# Editing a minibinder against an Alicyclobacillus thioesterase domain-containing protein

The starting design is a 64-residue minibinder that lays its beta strands and one loop against a mostly beta-strand face of the target, a thioesterase domain-containing protein from Alicyclobacillus. All structures and binding changes here are computed predictions, not measurements.

Target sequence: MRFILQPLDQFLGFQYQRLSSARVLILLQLKPIHFNSVGVVHGGIISTMVDVAMSNLVEADENGVQRAVTTDLHTTFVTGATGEMLAAEASIVKQGRRLMYAECEVRNDQDQLVARSVGTFFMKQTE

Starting binder: MIVRADSDEEVRRLVEAFAKEKGEKVVESHRIISPNKSPKVGKPLIFYLYLFDGGDVLLIWRYA

Predicted starting complex, target first:
């Protein structure tokens, strides 16, 4: 199943794994540019990570273009993230005809929950 | 589950222990080398991803 092809993911250092037709994993090795002024990972980096993870629950087209677009994204930041890496696991909660509801959990290199997110995605008109 | 290892031998032992504890078998595995070096250690990370027949996922990481 194809992943979405976009330059931002490469710039940030995201690596993708498809766990099943309904589950996606995004891996990120943390670099200094990911951290905010307080010394934890920027909330914007985490929000981007969960958006990418959940967006990839829908297979991209043959050109790597996403077939669903984010309409709502709600992220709760549970713990400030530090350490060597983050992993975001996204899962389909409900697949409707025009809307997909998804969730994502982000954990650090000590398996601590860093963030939990839910999102709604609009299925673009087909073919 | 995310766990640190210090060697490939420890990776194997962690996988065996996890499989025994869950009563599950590995159905897919991936070895992923991060393209960047850790700022703390100056080495890349290696990720070992294991998918089990019961749906469990084990992610092990170590310094290269």

Binder Phe47, Leu49, Leu51 and Leu59 cover target Leu19, Leu25, Leu27 and Met85. Binder Ile2, Trp61 and Tyr63 sit around target Glu84, Met85 and Asp109, while the loop carrying Ser34 reaches target Gln29.

Every edit is made in the binder, and each mutant is compared with the parent, the best design so far.

## Serine 34 to histidine, proline 35 to serine, tryptophan 61 to lysine

Do these edits give better predicted affinity than the parent has?

Result: No, far poorer, and no reliable pose emerges. In the parent's loop, Ser34 hydrogen-bonds to target Gln29 and Pro35 grazes target Gln15. Strand residue Trp61 lies against target Glu84 and Asp109. Losing the hydrogen bond, proline's rigidity or the broad ring could each matter.

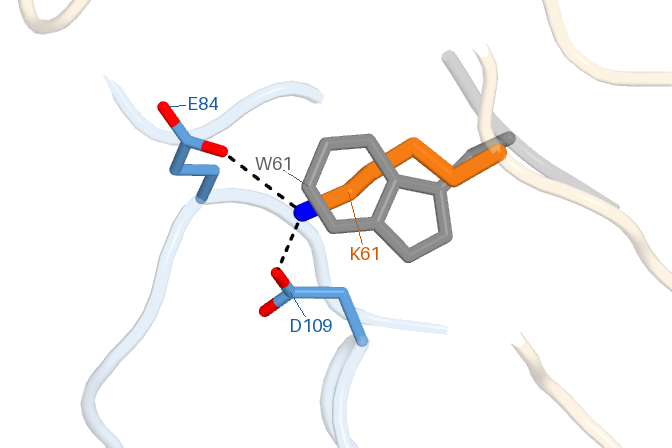
Tryptophan 61 to lysine near target Glu84 and Asp109, with the old side chain gray, the new one orange and target residues blue. Each close-up shows one of several predicted models, with close polar atoms joined by dashes; only those that persist from model to model count as bonds in the text.

## Lysine 37 to glutamine, proline 39 to phenylalanine, leucine 49 to serine

Do these edits improve the modelled fit?

Result: No, predicted binding worsens. In the loop, Gln37 loses a backbone hydrogen bond to target Gln29, and Phe39 leaves target Pro32 for Phe11, Leu12, Lys31 and Ile33. Strand residue Ser49 hydrogen-bonds to target Gln17 but gives up Leu19 and Leu25, plausibly a poor trade on a nonpolar patch.

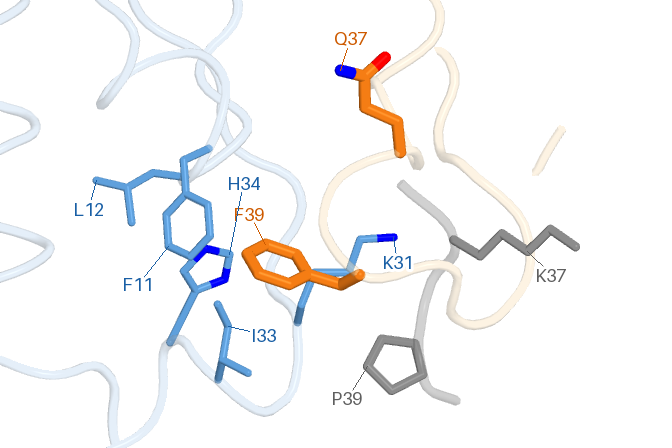
Proline 39 to phenylalanine and lysine 37 to glutamine near target Phe11, Leu12 and Lys31, with the old binder laid onto the new pose.

## Isoleucine 2 to glutamate, leucine 45 to methionine, leucine 51 to glutamine

Are these edits likely to hurt the interaction?

Result: Yes, badly, and the model cannot place the binder with confidence. The parent's Ile2 touches target Met85, Arg107, Asp109 and Asp111, so glutamate may be repelled by the aspartates. Strand residues Leu45 and Leu51, which cover target Met85 and Leu19 respectively, may also be missed.

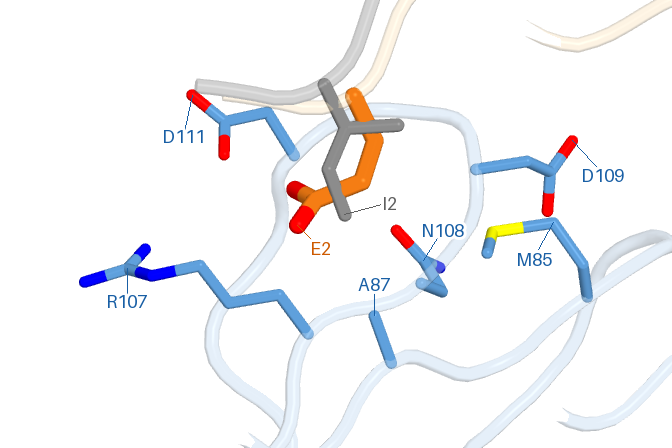
Isoleucine 2 to glutamate near target Met85, Arg107, Asp109 and Asp111.

## Leucine 45 to isoleucine

Does this edit raise predicted affinity?

Result: No, it is about equal, and the parent stays. Ile45, on the third strand, keeps leucine's contacts with target Gln29, Glu84 and Met85 and adds a backbone hydrogen bond to Gln29. Either branched nonpolar side chain seems to fit.

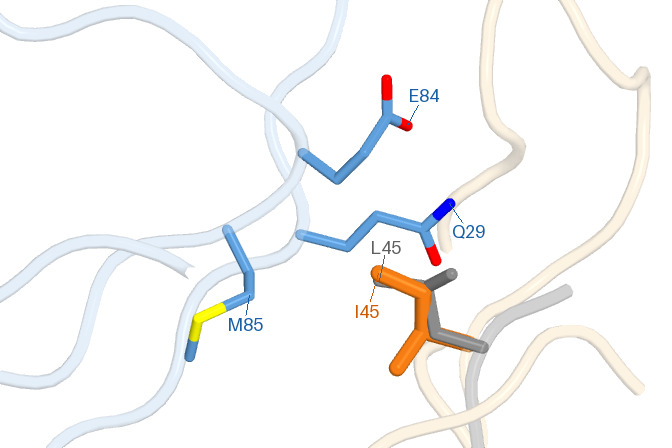
Leucine 45 to isoleucine near target Gln29, Glu84 and Met85.

## Lysine 37 to valine

Does this edit make the surfaces more complementary?

Result: Yes, predicted binding improves, and this mutant becomes the parent. The contacts do not explain why. Loop residue Val37 only brushes target Gln29, where lysine made a backbone hydrogen bond, and binder Ser38 loses its bond to target Glu84.

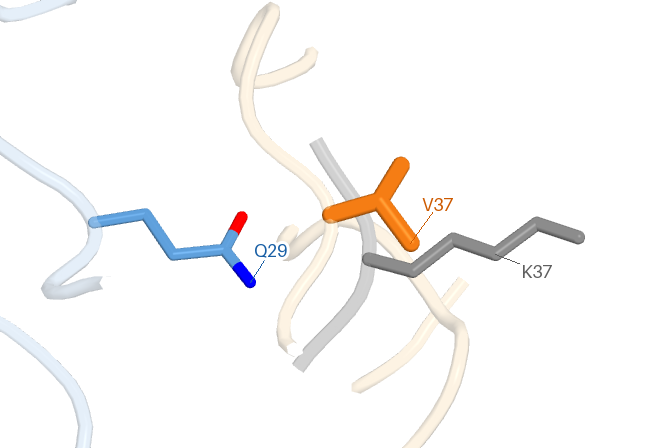
Lysine 37 to valine near target Gln29.

## Serine 29 to alanine

Is this edit expected to weaken binding?

Result: No, it probably stays the same, and the edit is not kept. Neither side chain at this second-strand position steadily touches the target. Binder His30 and Pro39 slip off target Gln17 and Pro32 at little apparent cost.

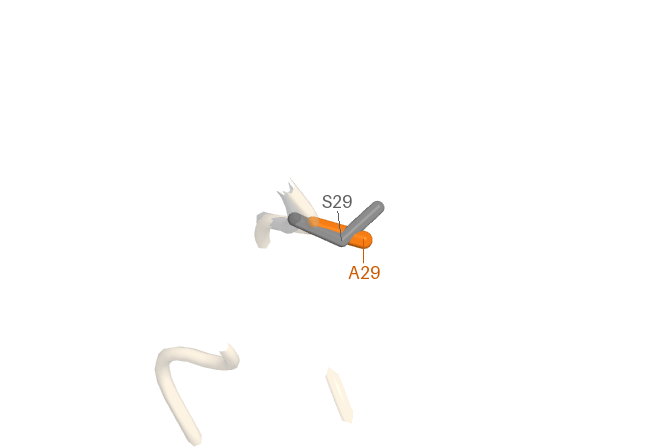
Serine 29 to alanine, with no target residue close enough to draw.

## Leucine 45 to isoleucine, tyrosine 48 to histidine, leucine 51 to isoleucine

Is this mutant's predicted affinity better than the parent's?

Result: Yes, and all three third-strand edits carry forward. Ile45 retains its contacts, Ile51 still covers target Leu19, and position 48 remains off the interface. New hydrogen bonds, from binder His30 to target Gln17 and binder Asn36 to the backbone of target Leu12, may help, but no single edit can be credited.

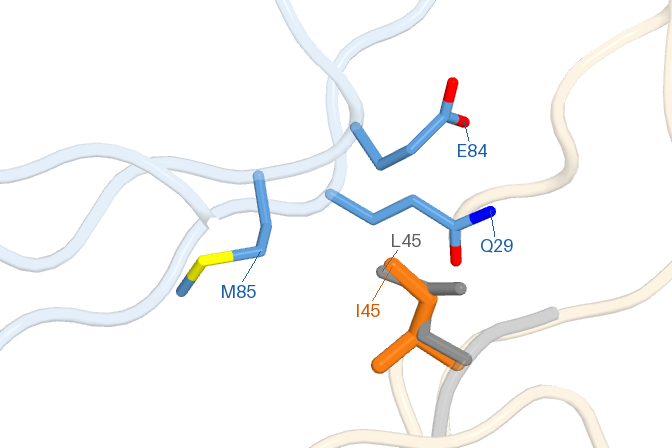
Leucine 45 to isoleucine beside target Gln29, Glu84 and Met85.

## Serine 38 to glycine, tryptophan 61 to tyrosine, tyrosine 63 to arginine

Do these edits improve modelled complementarity?

Result: No, predicted binding worsens. On the last strand, Tyr61 hydrogen-bonds to target Glu84 instead of the Asp109 backbone, and Arg63 replaces a hydrogen bond to Glu84 with a salt bridge. Binder Asn36 loses its bonds to target Leu12 and Gln29, perhaps because Gly38 loosens the loop.

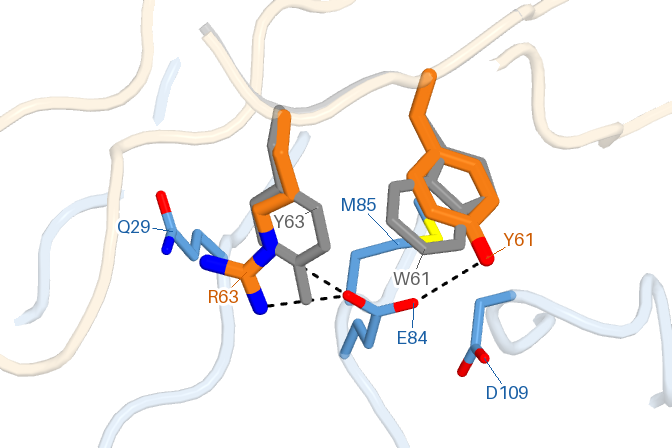
Tryptophan 61 to tyrosine and tyrosine 63 to arginine near target Glu84, Met85 and Asp109.

## Phenylalanine 47 to asparagine, glycine 55 to isoleucine, tyrosine 63 to tryptophan

Are these edits likely to harm the interaction?

Result: No, it probably stays the same, so the parent stands. Among these strand residues, Asn47 still touches target Leu27 and Met85, and Ile55 keeps the backbone bond to target Arg23. Trp63 rests on target Glu84 without tyrosine's hydrogen bond. Gains and losses may cancel.

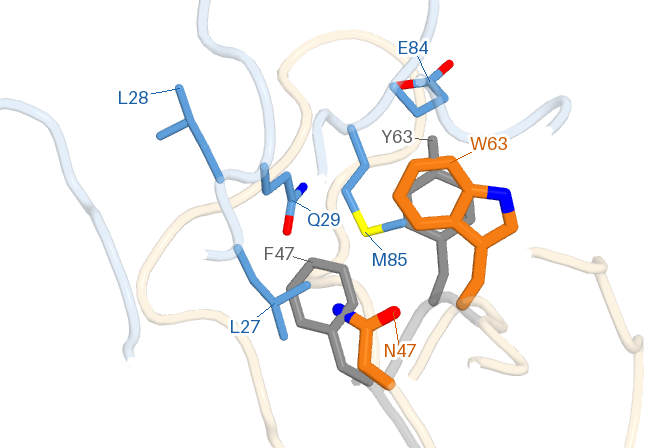
Phenylalanine 47 to asparagine and tyrosine 63 to tryptophan near target Leu27, Glu84 and Met85.

## Isoleucine 45 to histidine

Does this edit give better predicted affinity?

Result: No, far poorer. His45 touches the same target residues, Gln29, Glu84 and Met85, so the contacts alone do not account for the drop. A flat, polar ring presumably fits this spot less well than leucine or isoleucine.

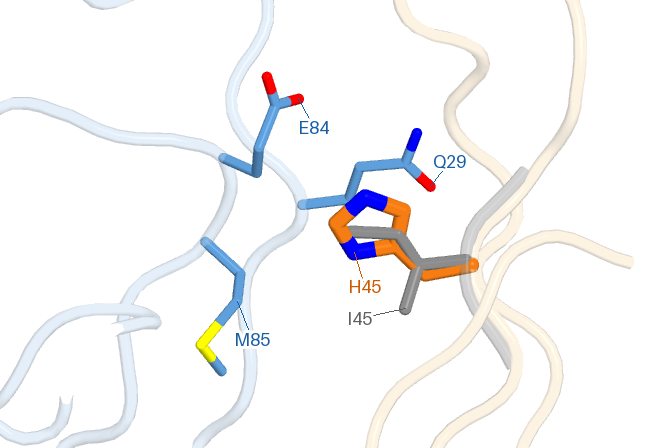
Isoleucine 45 to histidine near target Gln29, Glu84 and Met85.

## Isoleucine 45 to methionine, phenylalanine 47 to leucine, leucine 49 to alanine

Do these edits improve the fit in the model?

Result: No, predicted binding worsens sharply. Met45 loses the backbone bond to target Gln29, Leu47 no longer reaches target Met85, and Ala49 leaves target Gln17 and Leu25, only skimming Leu19. Together they probably leave the central strand underpacked.

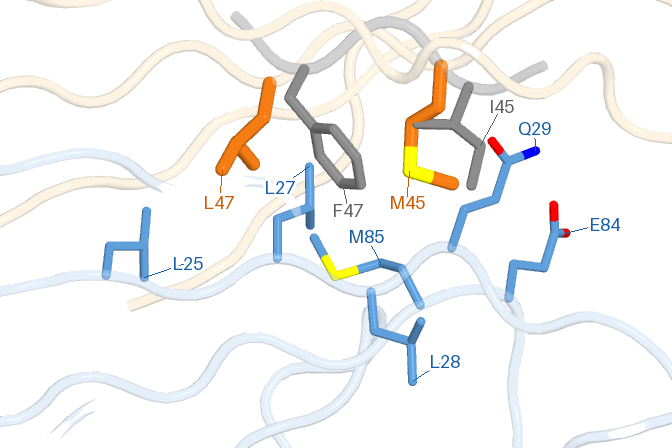
Isoleucine 45 to methionine and phenylalanine 47 to leucine near target Leu27, Gln29 and Met85.

## Isoleucine 33 to valine, valine 41 to threonine, arginine 62 to lysine

Are these edits expected to hurt binding?

Result: No, they should help, and this mutant becomes the parent. Strand residue 33 grazes target Gln15 before and after, while loop residue 41 and strand residue 62 make no lasting target contact. The contacts leave the gain unexplained.

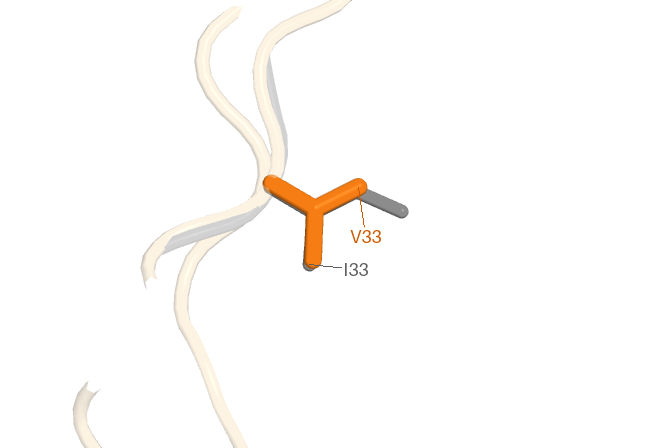
Isoleucine 33 to valine, with no target residue close enough to draw.

## Isoleucine 2 to glutamate, proline 35 to leucine, tyrosine 63 to leucine

Does predicted affinity rise with these edits?

Result: No, it falls steeply, and the pose becomes uncertain. Glutamate again replaces the isoleucine beside target Asp109 and Asp111, which fits charge repulsion without proving it. The mutant also lacks Pro35, which rests on target Gly13 and Gln15, and the Tyr63 hydroxyl that bonds to target Glu84.

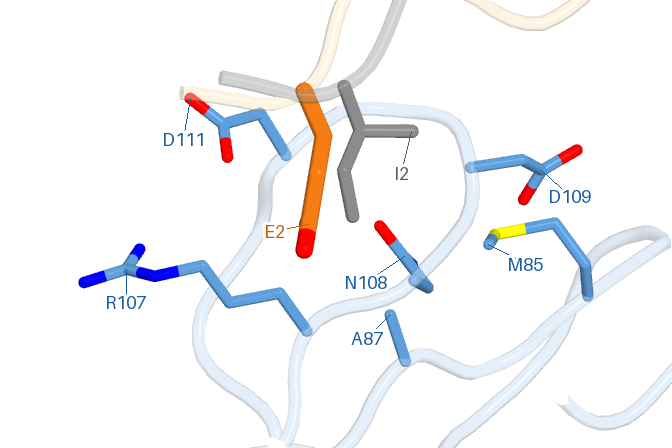
Isoleucine 2 to glutamate beside target Met85, Asp109 and Asp111.

## Isoleucine 32 to asparagine, proline 35 to phenylalanine, asparagine 36 to glutamine

Do these edits give a better modelled fit?

Result: No, predicted binding is far worse. Strand residue Asn32 lets go of target Gln15. In the loop, Phe35 leaves target Gly13 and reaches Leu27, Gln29 and Met85, while Gln36 bonds to target Gln29 and Lys31 but not Leu12. Binder Ser34, Lys43 and Ile45 all lose contacts with target Gln29, suggesting a displaced loop.

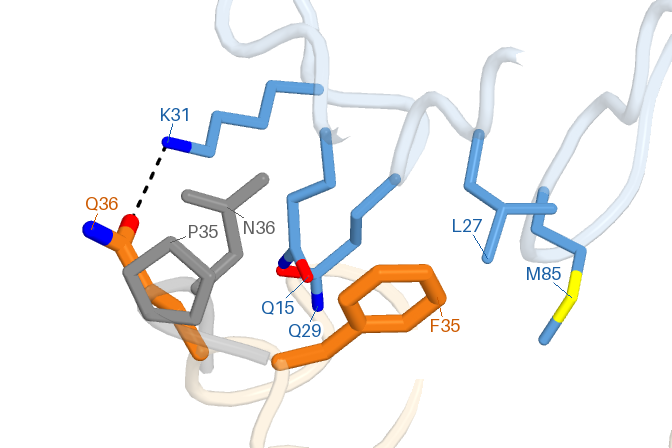
Asparagine 36 to glutamine and proline 35 to phenylalanine near target Gln15, Gln29 and Lys31, with the old binder laid onto the new pose.

## Isoleucine 51 to valine, glycine 55 to lysine, leucine 59 to glutamine

Are these edits likely to weaken the interaction?

Result: Yes, greatly. The shorter Val51 hardly reaches target Leu19, and the polar Gln59 shifts from target Leu27 to Leu25, so these strands probably cover the leucine patch less well. Lys55 keeps the backbone bond to target Arg23 but brings a like charge near it.

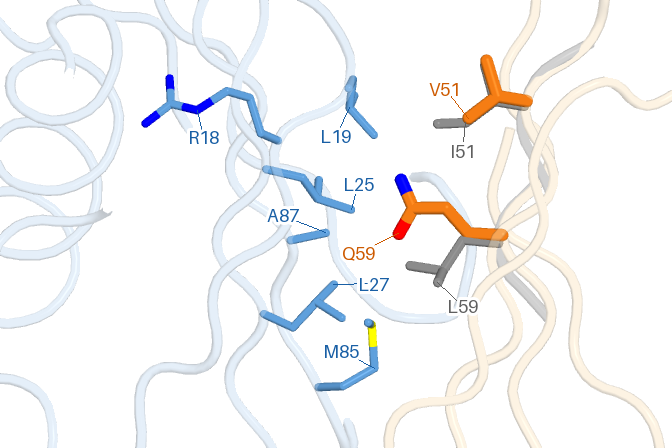
Leucine 59 to glutamine and isoleucine 51 to valine near target Leu19, Leu25 and Leu27.

## Isoleucine 2 to phenylalanine, serine 38 to proline, isoleucine 45 to methionine

Does this mutant beat the parent in predicted affinity?

Result: No, it is far poorer. Phe2 gains target Leu86, Ala87 and Asn108 but loses Arg107. Pro38, like serine, only brushes target Gln29. Met45 loses target Glu84 and the backbone bond to Gln29, and binder Ile32, Ser34 and Pro35 shed contacts. The new packing may come at the loop's expense.

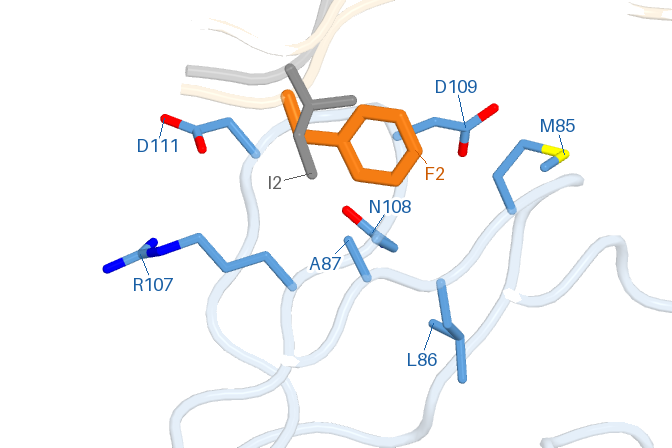
Isoleucine 2 to phenylalanine near target Met85, Ala87, Asn108 and Asp111.

## Serine 34 to threonine, phenylalanine 47 to histidine, isoleucine 51 to valine

Do these edits improve complementarity in the model?

Result: No, predicted binding is far worse, with no dependable pose. Threonine might crowd the spot where Ser34 bonds to target Gln29, and valine may fall short of target Leu19. Histidine replaces the ring on target Leu27 and Met85, but polarity alone is a weak explanation, since an Asn47 mutant holds level.

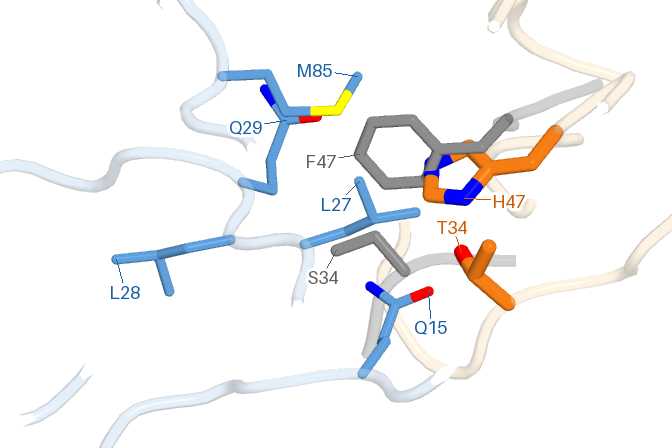
Phenylalanine 47 to histidine and serine 34 to threonine near target Leu27, Gln29 and Met85.

## Phenylalanine 47 to tyrosine, leucine 49 to arginine, tyrosine 63 to leucine

Are these edits expected to damage the interaction?

Result: Yes, severely, and the model settles on no trustworthy pose. Arginine puts a charge where Leu49 covers target Leu19 and Leu25, a plausible cause. Tyr47 also adds a hydroxyl near target Leu27 and Met85, and Leu63 cannot make tyrosine's bond to target Glu84.

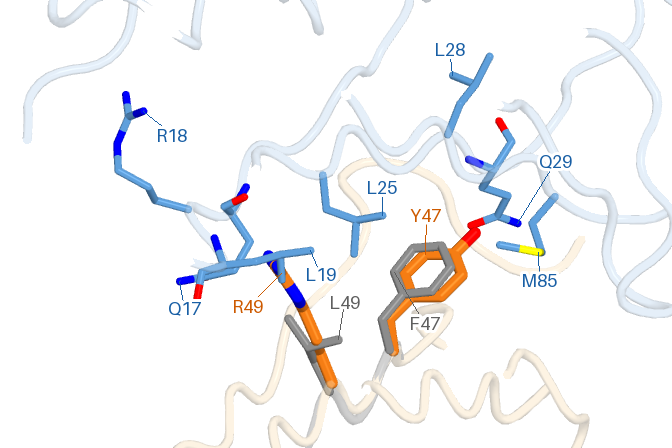
Phenylalanine 47 to tyrosine and leucine 49 to arginine near target Leu19, Leu25 and Met85, with the mutant laid onto the earlier design's pose.

## The final design and what the target wants

The best design overall carries Val33, Val37, Thr41, Ile45, His48, Ile51 and Lys62. It is predicted to bind far better than the start, with a confidently modelled interface.

Final binder: MIVRADSDEEVRRLVEAFAKEKGEKVVESHRIVSPNVSPKTGKPIIFHLYIFDGGDVLLIWKYA

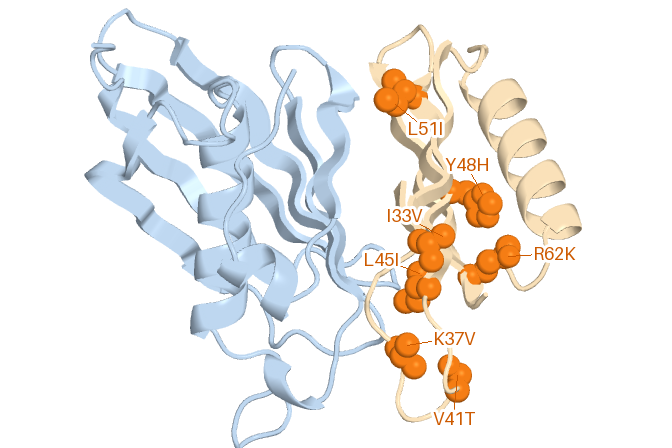
The final complex, with the target pale blue, the binder pale orange and side chains that differ from the start as orange spheres.

The predictions favor branched nonpolar side chains on the binder's strands: isoleucine or leucine at 45 against target Gln29, Glu84 and Met85, and Leu49, Ile51 and Leu59 over target Leu19, Leu25 and Leu27. Phe47 spans target Leu27 and Met85, though it may be replaceable. Around target Glu84 and Asp109, they favor Ile2, Trp61 and an aromatic ring at 63.

In the loop, they favor keeping Ser34, Pro35 and Asn36, with the two small polar residues bonding to target Gln29 and Leu12, and placing valine at 37.

The clearest thing to avoid is histidine at 45. Methionine there, glutamate at 2, valine at 51 and small or charged residues at 49 also accompany predicted losses, though only alongside other edits. Extra contacts guarantee nothing: the predicted gains come from modest changes that preserve the central packing.